A nanobody against a DUF1822 family protein, swap by swap

The starting design was a 122-residue nanobody that sat with its second binding loop, CDR2, against strands and loops of its target, a DUF1822 family protein from Cyanophyceae. All structures and outcomes here were computed rather than measured, and may not reflect real binding.

Target sequence: MILVVAFTPENDKEMNMLVEVRPTSGQIYLPPNLQLMALDEEGAVLMEAQTRSSNNFIQLQFSGFPGECFTVKVALGNISVSENFVI

Starting design: QVQLQESGGGLVQAGGSLRLSCAASGSTFSINAMGWYRQAPGKEREFVATISRGGLKFYADSVKGRFTISRDNAKNTVYLQMNSLKPEDTAVYYCAVLALLRGRGGKPSDYWGQGTQVTVSS

The two are predicted to dock like this:
Amino acid sequence: MILVVAFTPENDKEMNMLVEVRPTSGQIYLPPNLQLMALDEEGAVLMEAQTRSSNNFIQLQFSGFPGECFTVKVALGNISVSENFVI
Amino acid sequence: QVQLQESGGGLVQAGGSLRLSCAASGSTFSINAMGWYRQAPGKEREFVATISRGGLKFYADSVKGRFTISRDNAKNTVYLQMNSLKPEDTAVYYCAVLALLRGRGGKPSDYWGQGTQVTVSS
């Protein structure tokens, strides 16, 4: 699986974030029940998406101000990976 | 204990606007991230928007570009500006403190306000 995180300006004060999970090269679909989460510094889940049987990708989109922190968590069954970001 | 008080709902024609407010009282130390959820008749409660303490804003795809979430931390209040309203936006809108939704067992009433009805006519 491939995690893509992109930052683009929304306006002169805010940034848009796109967080997307894609299949590895040669695969069409993600596994079912894959969770993608965005969390704040206290661990609260701010937004999440979950795959079903036929997802080519899943994604979260959100906005915020430079200097703010968030965590991306990707989970499947017993395995999870987290990455921290600063805007 | 935290109490949440939603206001600003009502009846509006399609294409119209409403602004919802949610004031939190009780414990100021527990209020970090806030969210709006909605429940239409016969459906499960669904995510609308969340805002972190620092101002990260998240929206459901169905409302992005039309709804804006904001907060006033000094007043412990979160707002939902709803523009370009559609009949499918008709629901009871609930405010929530996100940490309480994840960190506490208990009744749903411990996590949510009473809700405010939004009705969009065609």
């Amino acid at each position: 699986m491939i995690l893509v995180v992109a930052f683009t300006p929304e306006n002169d004060k805010e940034m848009n974030m796109l967080v997307e999970v894609r299949p590895t090269s040669g695969q069409i679909y993600l596994p079912p029940n894959l969770q993608l989460m965005a969390l704040d510094e206290e661990g609260a889940v701010l937004m999440e998406a979950q795959t079903r049987s036929s997802n080519n990708f899943i994604q979260l989109q959100f906005s915020g101000f430079p200097g703010e922190c968030f965590t991306v968590k990707v989970a499947l069954g017993n395995i999870s990976v987290s990455e921290n970001f600063v805007i | 204990q935290v109490q949440l008080q939603e206001s600003g709902g009502g009846l509006v024609q399609a294409g119209g606007s409403l602004r919802l407010s949610c004031a939190a009282s009780g414990s100021t130390f527990s209020i970090n991230a806030m969210g709006w959820y909605r429940q239409a008749p016969g459906k499960e409660r669904e995510f609308v928007a969340t805002i972190s303490r620092g101002g990260l804003k998240f929206y459901a795809d169905s409302v992005k570009g039309r709804f804006t979430i904001s907060r006033d931390n000094a007043k412990n209040t979160v707002y939902l500006q709803m523009n370009s309203l559609k009949p499918e936006d008709t629901a009871v809108y609930y405010c929530a403190v996100l940490a309480l939704l994840r960190g506490r067992g208990g009744k749903p009433s411990d996590y949510w306000g009473q809700g405010t009805q939004v009705t969009v006519s065609s």

The binder's Phe58 rested in a hydrophobic patch formed by target Ala38, Leu46, Met47 and Phe62, while its neighbor Lys57 made polar contacts. Each mutant carried swaps in the binder and was compared with the reference, the best design up to that point.

The first mutant, Thr50→Asp, replaced a CDR2 residue that hydrogen-bonded to the backbone of target Leu46. Compared with the reference, it showed a predicted loss of affinity and was dropped. It could not be placed reliably on the target, perhaps because a carboxylate is costly to bury beside hydrophobic side chains.

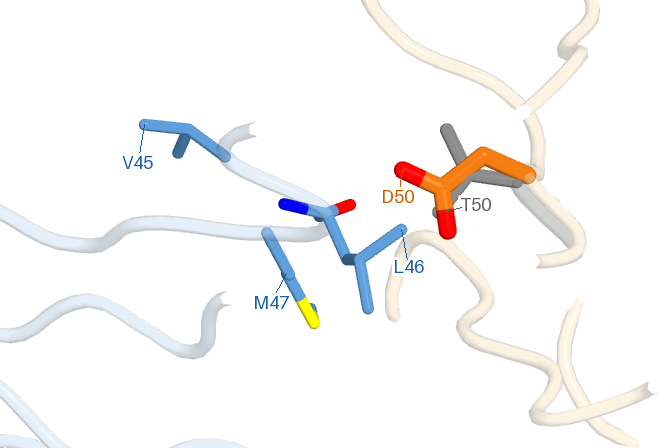
Thr50→Asp overlaid on the reference pose, with the old side chain gray, the new one orange, and target Val45, Leu46 and Met47 blue. These views use one predicted model apiece and draw its polar contacts as dashes; the description keeps to bonds found in a majority of the models.

Ala33→Gly in CDR1 came with Pro108→Leu in CDR3. The alanine grazed target Asp40 and Leu46, and the proline had no steady partner. The pair was predicted to be affinity-lowering and was discarded. Its placement was uncertain, though both swaps may have loosened the loops by freeing the backbone.

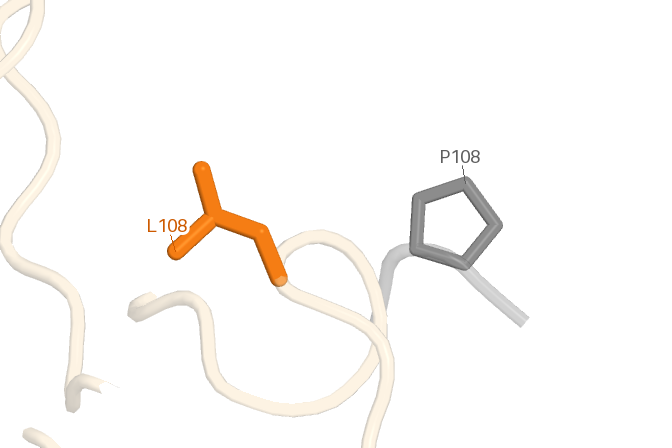
Pro108→Leu overlaid on the reference pose.

Phe58→Leu and Tyr59→Ile replaced the ring in the hydrophobic patch and a tyrosine that brushed target Met47. This mutant was expected to bind worse and was set aside. No clear binding mode emerged; leucine may have filled the patch less fully, but either swap could have been responsible.

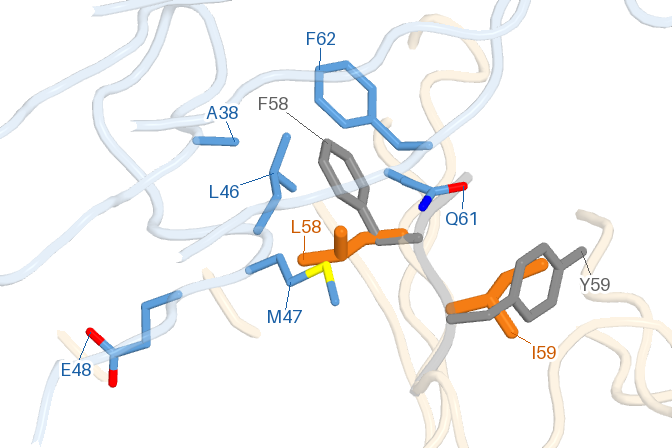
Phe58→Leu and Tyr59→Ile overlaid near target Ala38, Leu46, Met47 and Phe62.

Lys57→Gln and Phe58→Val changed the same ring and a lysine that formed a salt bridge with target Glu14 and a backbone hydrogen bond with target Ser63. Computed affinity fell, so the reference stayed. The modelled complex was unreliable, plausibly because glutamine lacks the charge and valine the reach.

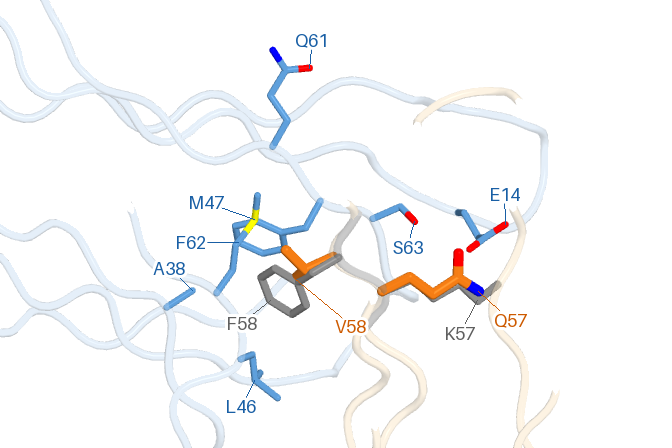
Lys57→Gln and Phe58→Val overlaid near target Glu14, Leu46, Phe62 and Ser63.

Asn32→Met and Leu56→Glu altered an asparagine lying against target Glu42 and a leucine touching target Phe62 and Glu68. The pair was modelled as affinity-lowering and was dropped. Its contacts could not be trusted, but a new negative charge beside an aromatic ring and another glutamate was a likely liability.

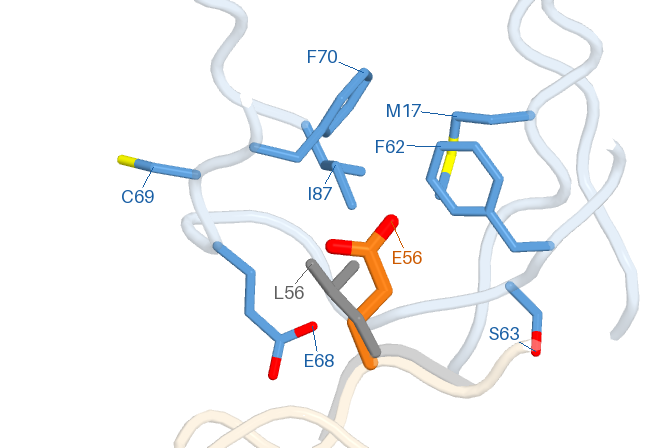
Leu56→Glu overlaid near target Phe62, Glu68 and Phe70.

Arg102→Gly removed a CDR3 side chain that leaned on target Val45. The mutant was predicted to bind about as well, and the reference was retained. Glycine made no lasting contact, suggesting that the arginine had contributed little in this design.

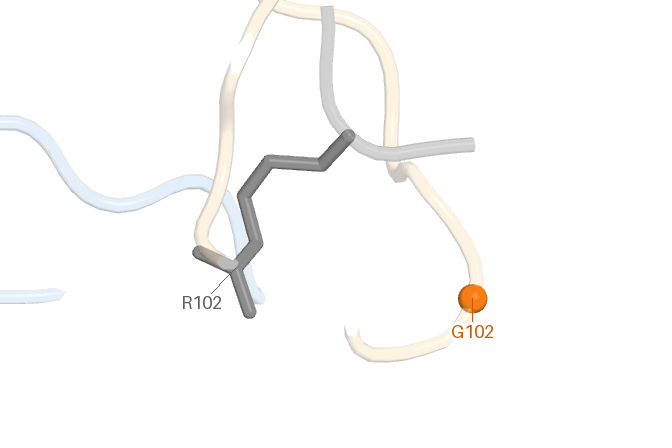
Arg102→Gly, with the reference overlaid on the mutant's pose.

Leu56→Asn and Phe58→Tyr changed two residues that both touched target Phe62. Against the reference, the mutant showed a loss of predicted affinity and was not kept. It found no convincing position, possibly because both swaps brought polar groups to a largely nonpolar surface.

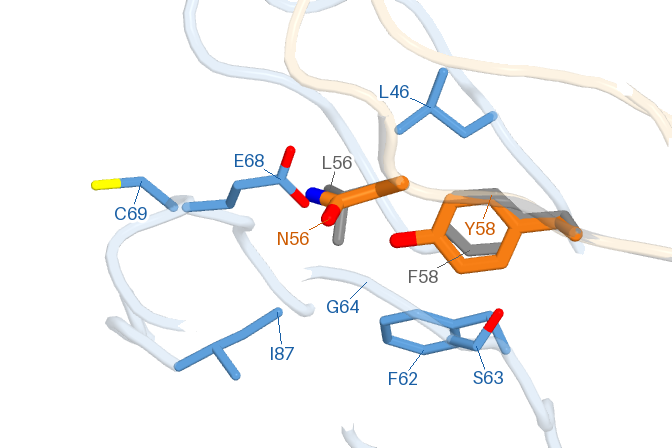
Leu56→Asn and Phe58→Tyr overlaid near target Leu46, Phe62 and Glu68.

Thr50→Leu and Gly55→Trp replaced the threonine bonded to target Leu46 and a glycine with a backbone hydrogen bond to target Glu68. The pair was predicted to be strongly affinity-enhancing and became the reference. Leu50 traded its hydrogen bond for nonpolar contact with target Leu46, while Trp55 kept the backbone bond and reached target Phe65. Burying more hydrophobic surface probably helped, although neither swap was tested alone.

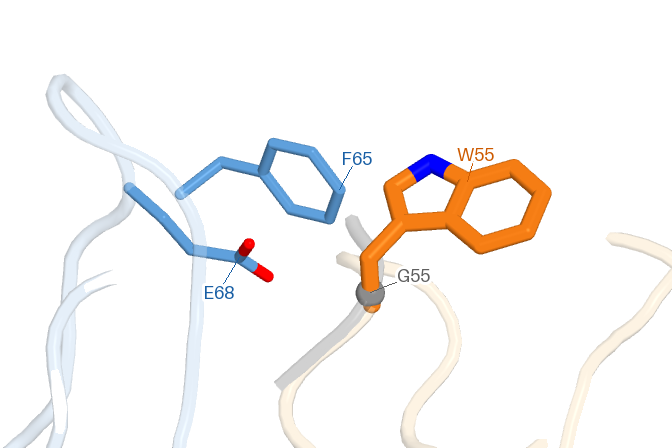
Gly55→Trp beside target Phe65 and Glu68.

Next came Arg53→Tyr and Arg102→Ile. In the new reference, Arg53 formed a salt bridge with target Glu42, and Arg102 touched target Val45 and hydrogen-bonded to its backbone. The mutant was expected to bind far worse and was discarded. Its geometry was uncertain, but neither replacement could supply arginine's charge, which may explain the drop.

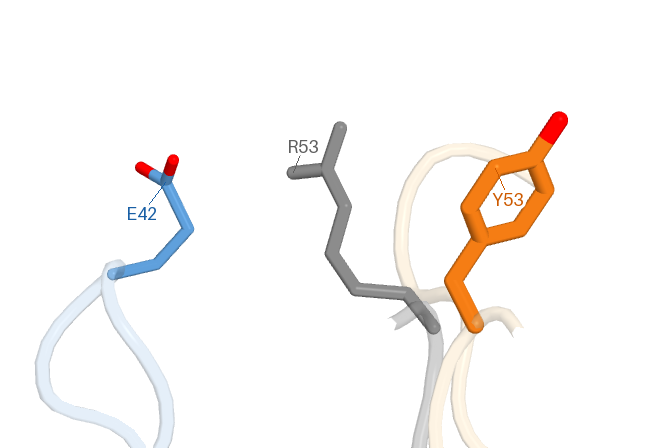
Arg53→Tyr overlaid near target Glu42.

Trp55→Tyr changed the ring against target Phe65, and Leu100→Ala shortened a CDR3 residue with no regular target contact. The binder carrying both showed a gain in computed affinity and became the reference. Tyr55 still met target Phe65, though the backbone bond to target Glu68 was gone. A smaller ring apparently sufficed, but the contacts did not explain the gain.

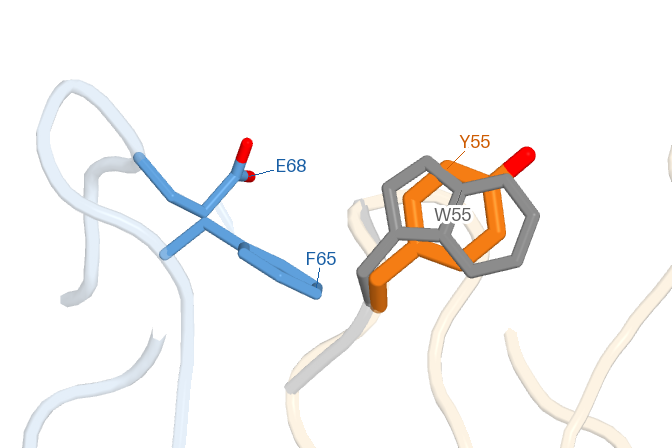
Trp55→Tyr beside target Phe65 and Glu68.

Ser52→Tyr and Phe58→Met replaced two residues that touched target Leu46. The pair was modelled as sharply affinity-lowering and was dropped. No dependable complex emerged; tyrosine may have crowded a tight spot, or flexible methionine may have substituted poorly for a flat ring.

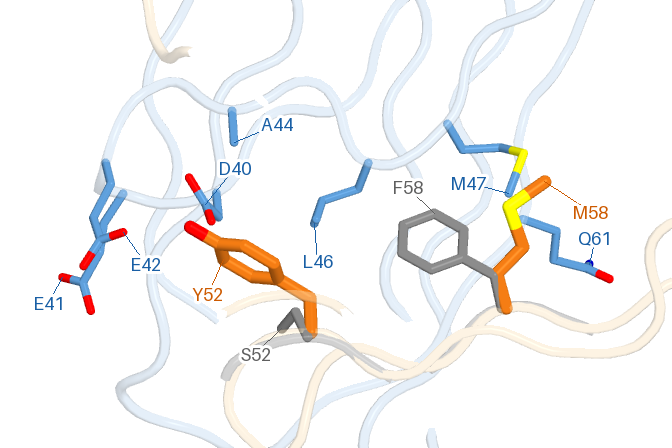
Ser52→Tyr and Phe58→Met overlaid near target Asp40, Leu46 and Met47.

Leu56→Val shortened the side chain against target Phe62 and Glu68, while Leu101→Met changed one without a consistent partner. This mutant was predicted to bind far worse, leaving the reference in place. Its position was unresolved. Valine is also hydrophobic, so any harm from that swap probably came from reach or shape.

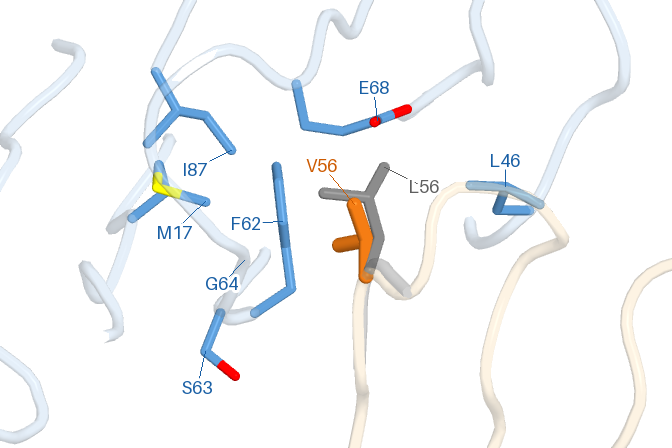
Leu56→Val overlaid near target Met17, Phe62 and Glu68.

Arg104→Tyr replaced a CDR3 residue with no stable hold on the target. Relative to the reference, it lost predicted affinity and was set aside. The tyrosine reached target Met37, but binder Asn32 lost a hydrogen bond to target Glu42, and binder Leu56 lost contact with target Glu68. Those losses seemingly outweighed the new contact.

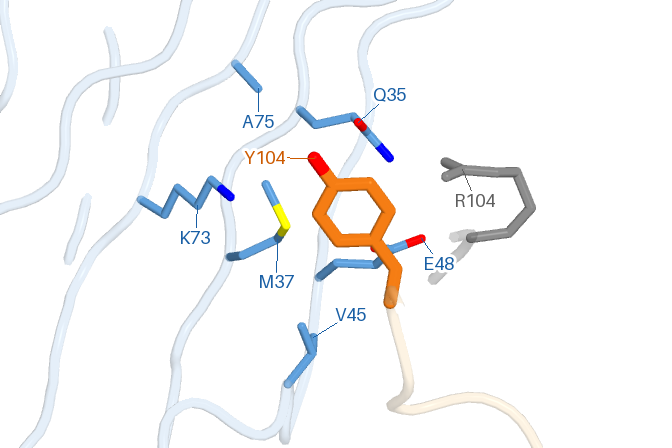
Arg104→Tyr near target Met37, Val45 and Glu48, with the reference overlaid on the mutant's pose.

Asp110→Asn neutralized another CDR3 residue that lacked a steady target partner. It was computed to be affinity-enhancing and became the reference. Asn110 made no lasting contact either, but binder Pro108 now rested against target Ala44. Removing the charge may have let the loop settle differently.

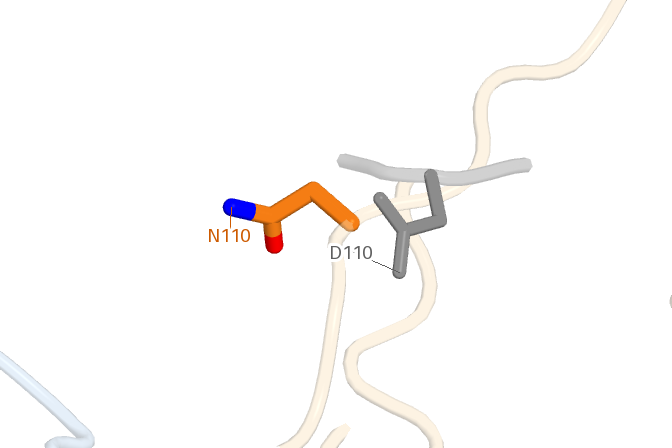
Asp110→Asn in close-up.

Phe58→Trp enlarged the ring in the hydrophobic patch, and Leu98→Tyr replaced a CDR3 residue that skimmed target Ala44, Val45 and Leu46. The mutant was expected to bind far worse and was dropped. It could not be positioned with confidence, and either larger side chain might have caused crowding.

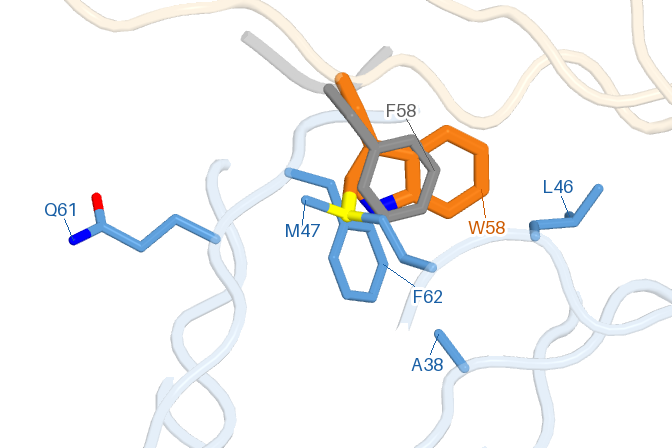
Phe58→Trp among target Ala38, Leu46, Met47 and Phe62.

Leu98→Phe changed that same lightly touching leucine alone. The mutant showed a large loss of predicted affinity, so the reference stood. Phe98 met target Ala44, while binder Pro108 lost its contact there, suggesting that the ring displaced part of CDR3.

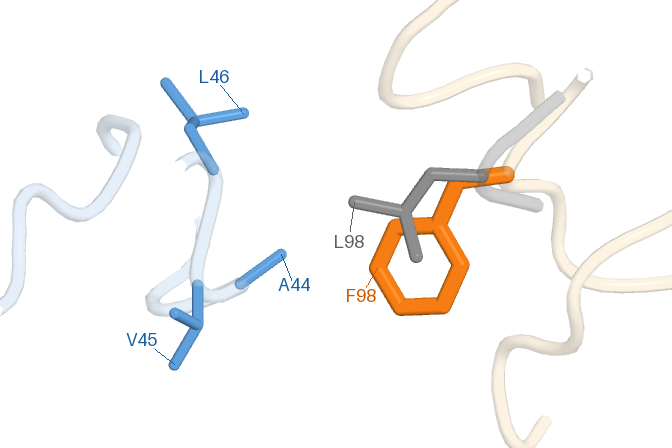
Leu98→Phe beside target Ala44, Val45 and Leu46.

The best design overall carried Thr50→Leu, Gly55→Tyr, Leu100→Ala and Asp110→Asn. It was predicted to bind far better than the start, with a confidently modelled interface.

Final design: QVQLQESGGGLVQAGGSLRLSCAASGSTFSINAMGWYRQAPGKEREFVALISRGYLKFYADSVKGRFTISRDNAKNTVYLQMNSLKPEDTAVYYCAVLAALRGRGGKPSNYWGQGTQVTVSS

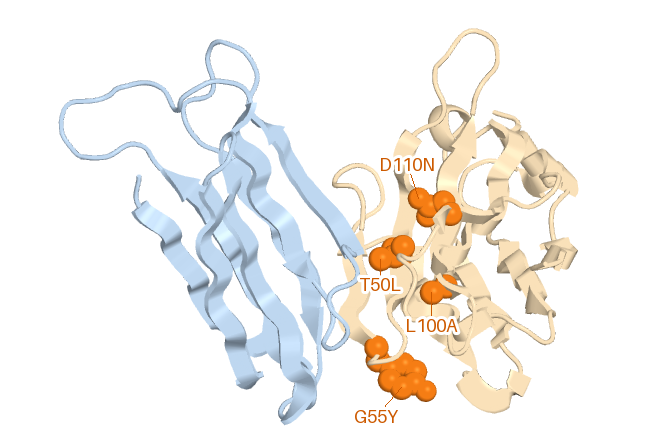
The final complex, with the target pale blue, the binder pale orange and side chains that differ from the start as orange spheres.

For this target, the predictions favored a hydrophobic interface built mainly on CDR2. Binder Phe58 filled the central patch, Leu56 met target Phe62, Phe47 and Leu50 met target Met47, and small Ser52 lay against target Leu46. An aromatic residue at binder position 55 covered target Phe65. Polar partners complemented the target's acidic residues: binder Lys57 and Arg53 paired with target Glu14 and Glu42, respectively, and binder Asn32 hydrogen-bonded to target Asp40 and Glu42. In CDR3, neutral asparagine was preferred to aspartate at 110, with Pro108 against target Ala44.

The predictions disfavored aspartate at binder position 50, an aromatic ring at 98 and tyrosine at 104. Every mutant that altered binder Leu56 or Phe58, or removed either salt bridge, also lost predicted affinity. Each of those carried two swaps, so individual blame remained uncertain, but the pattern favored keeping those hydrophobic shapes and positive charges intact.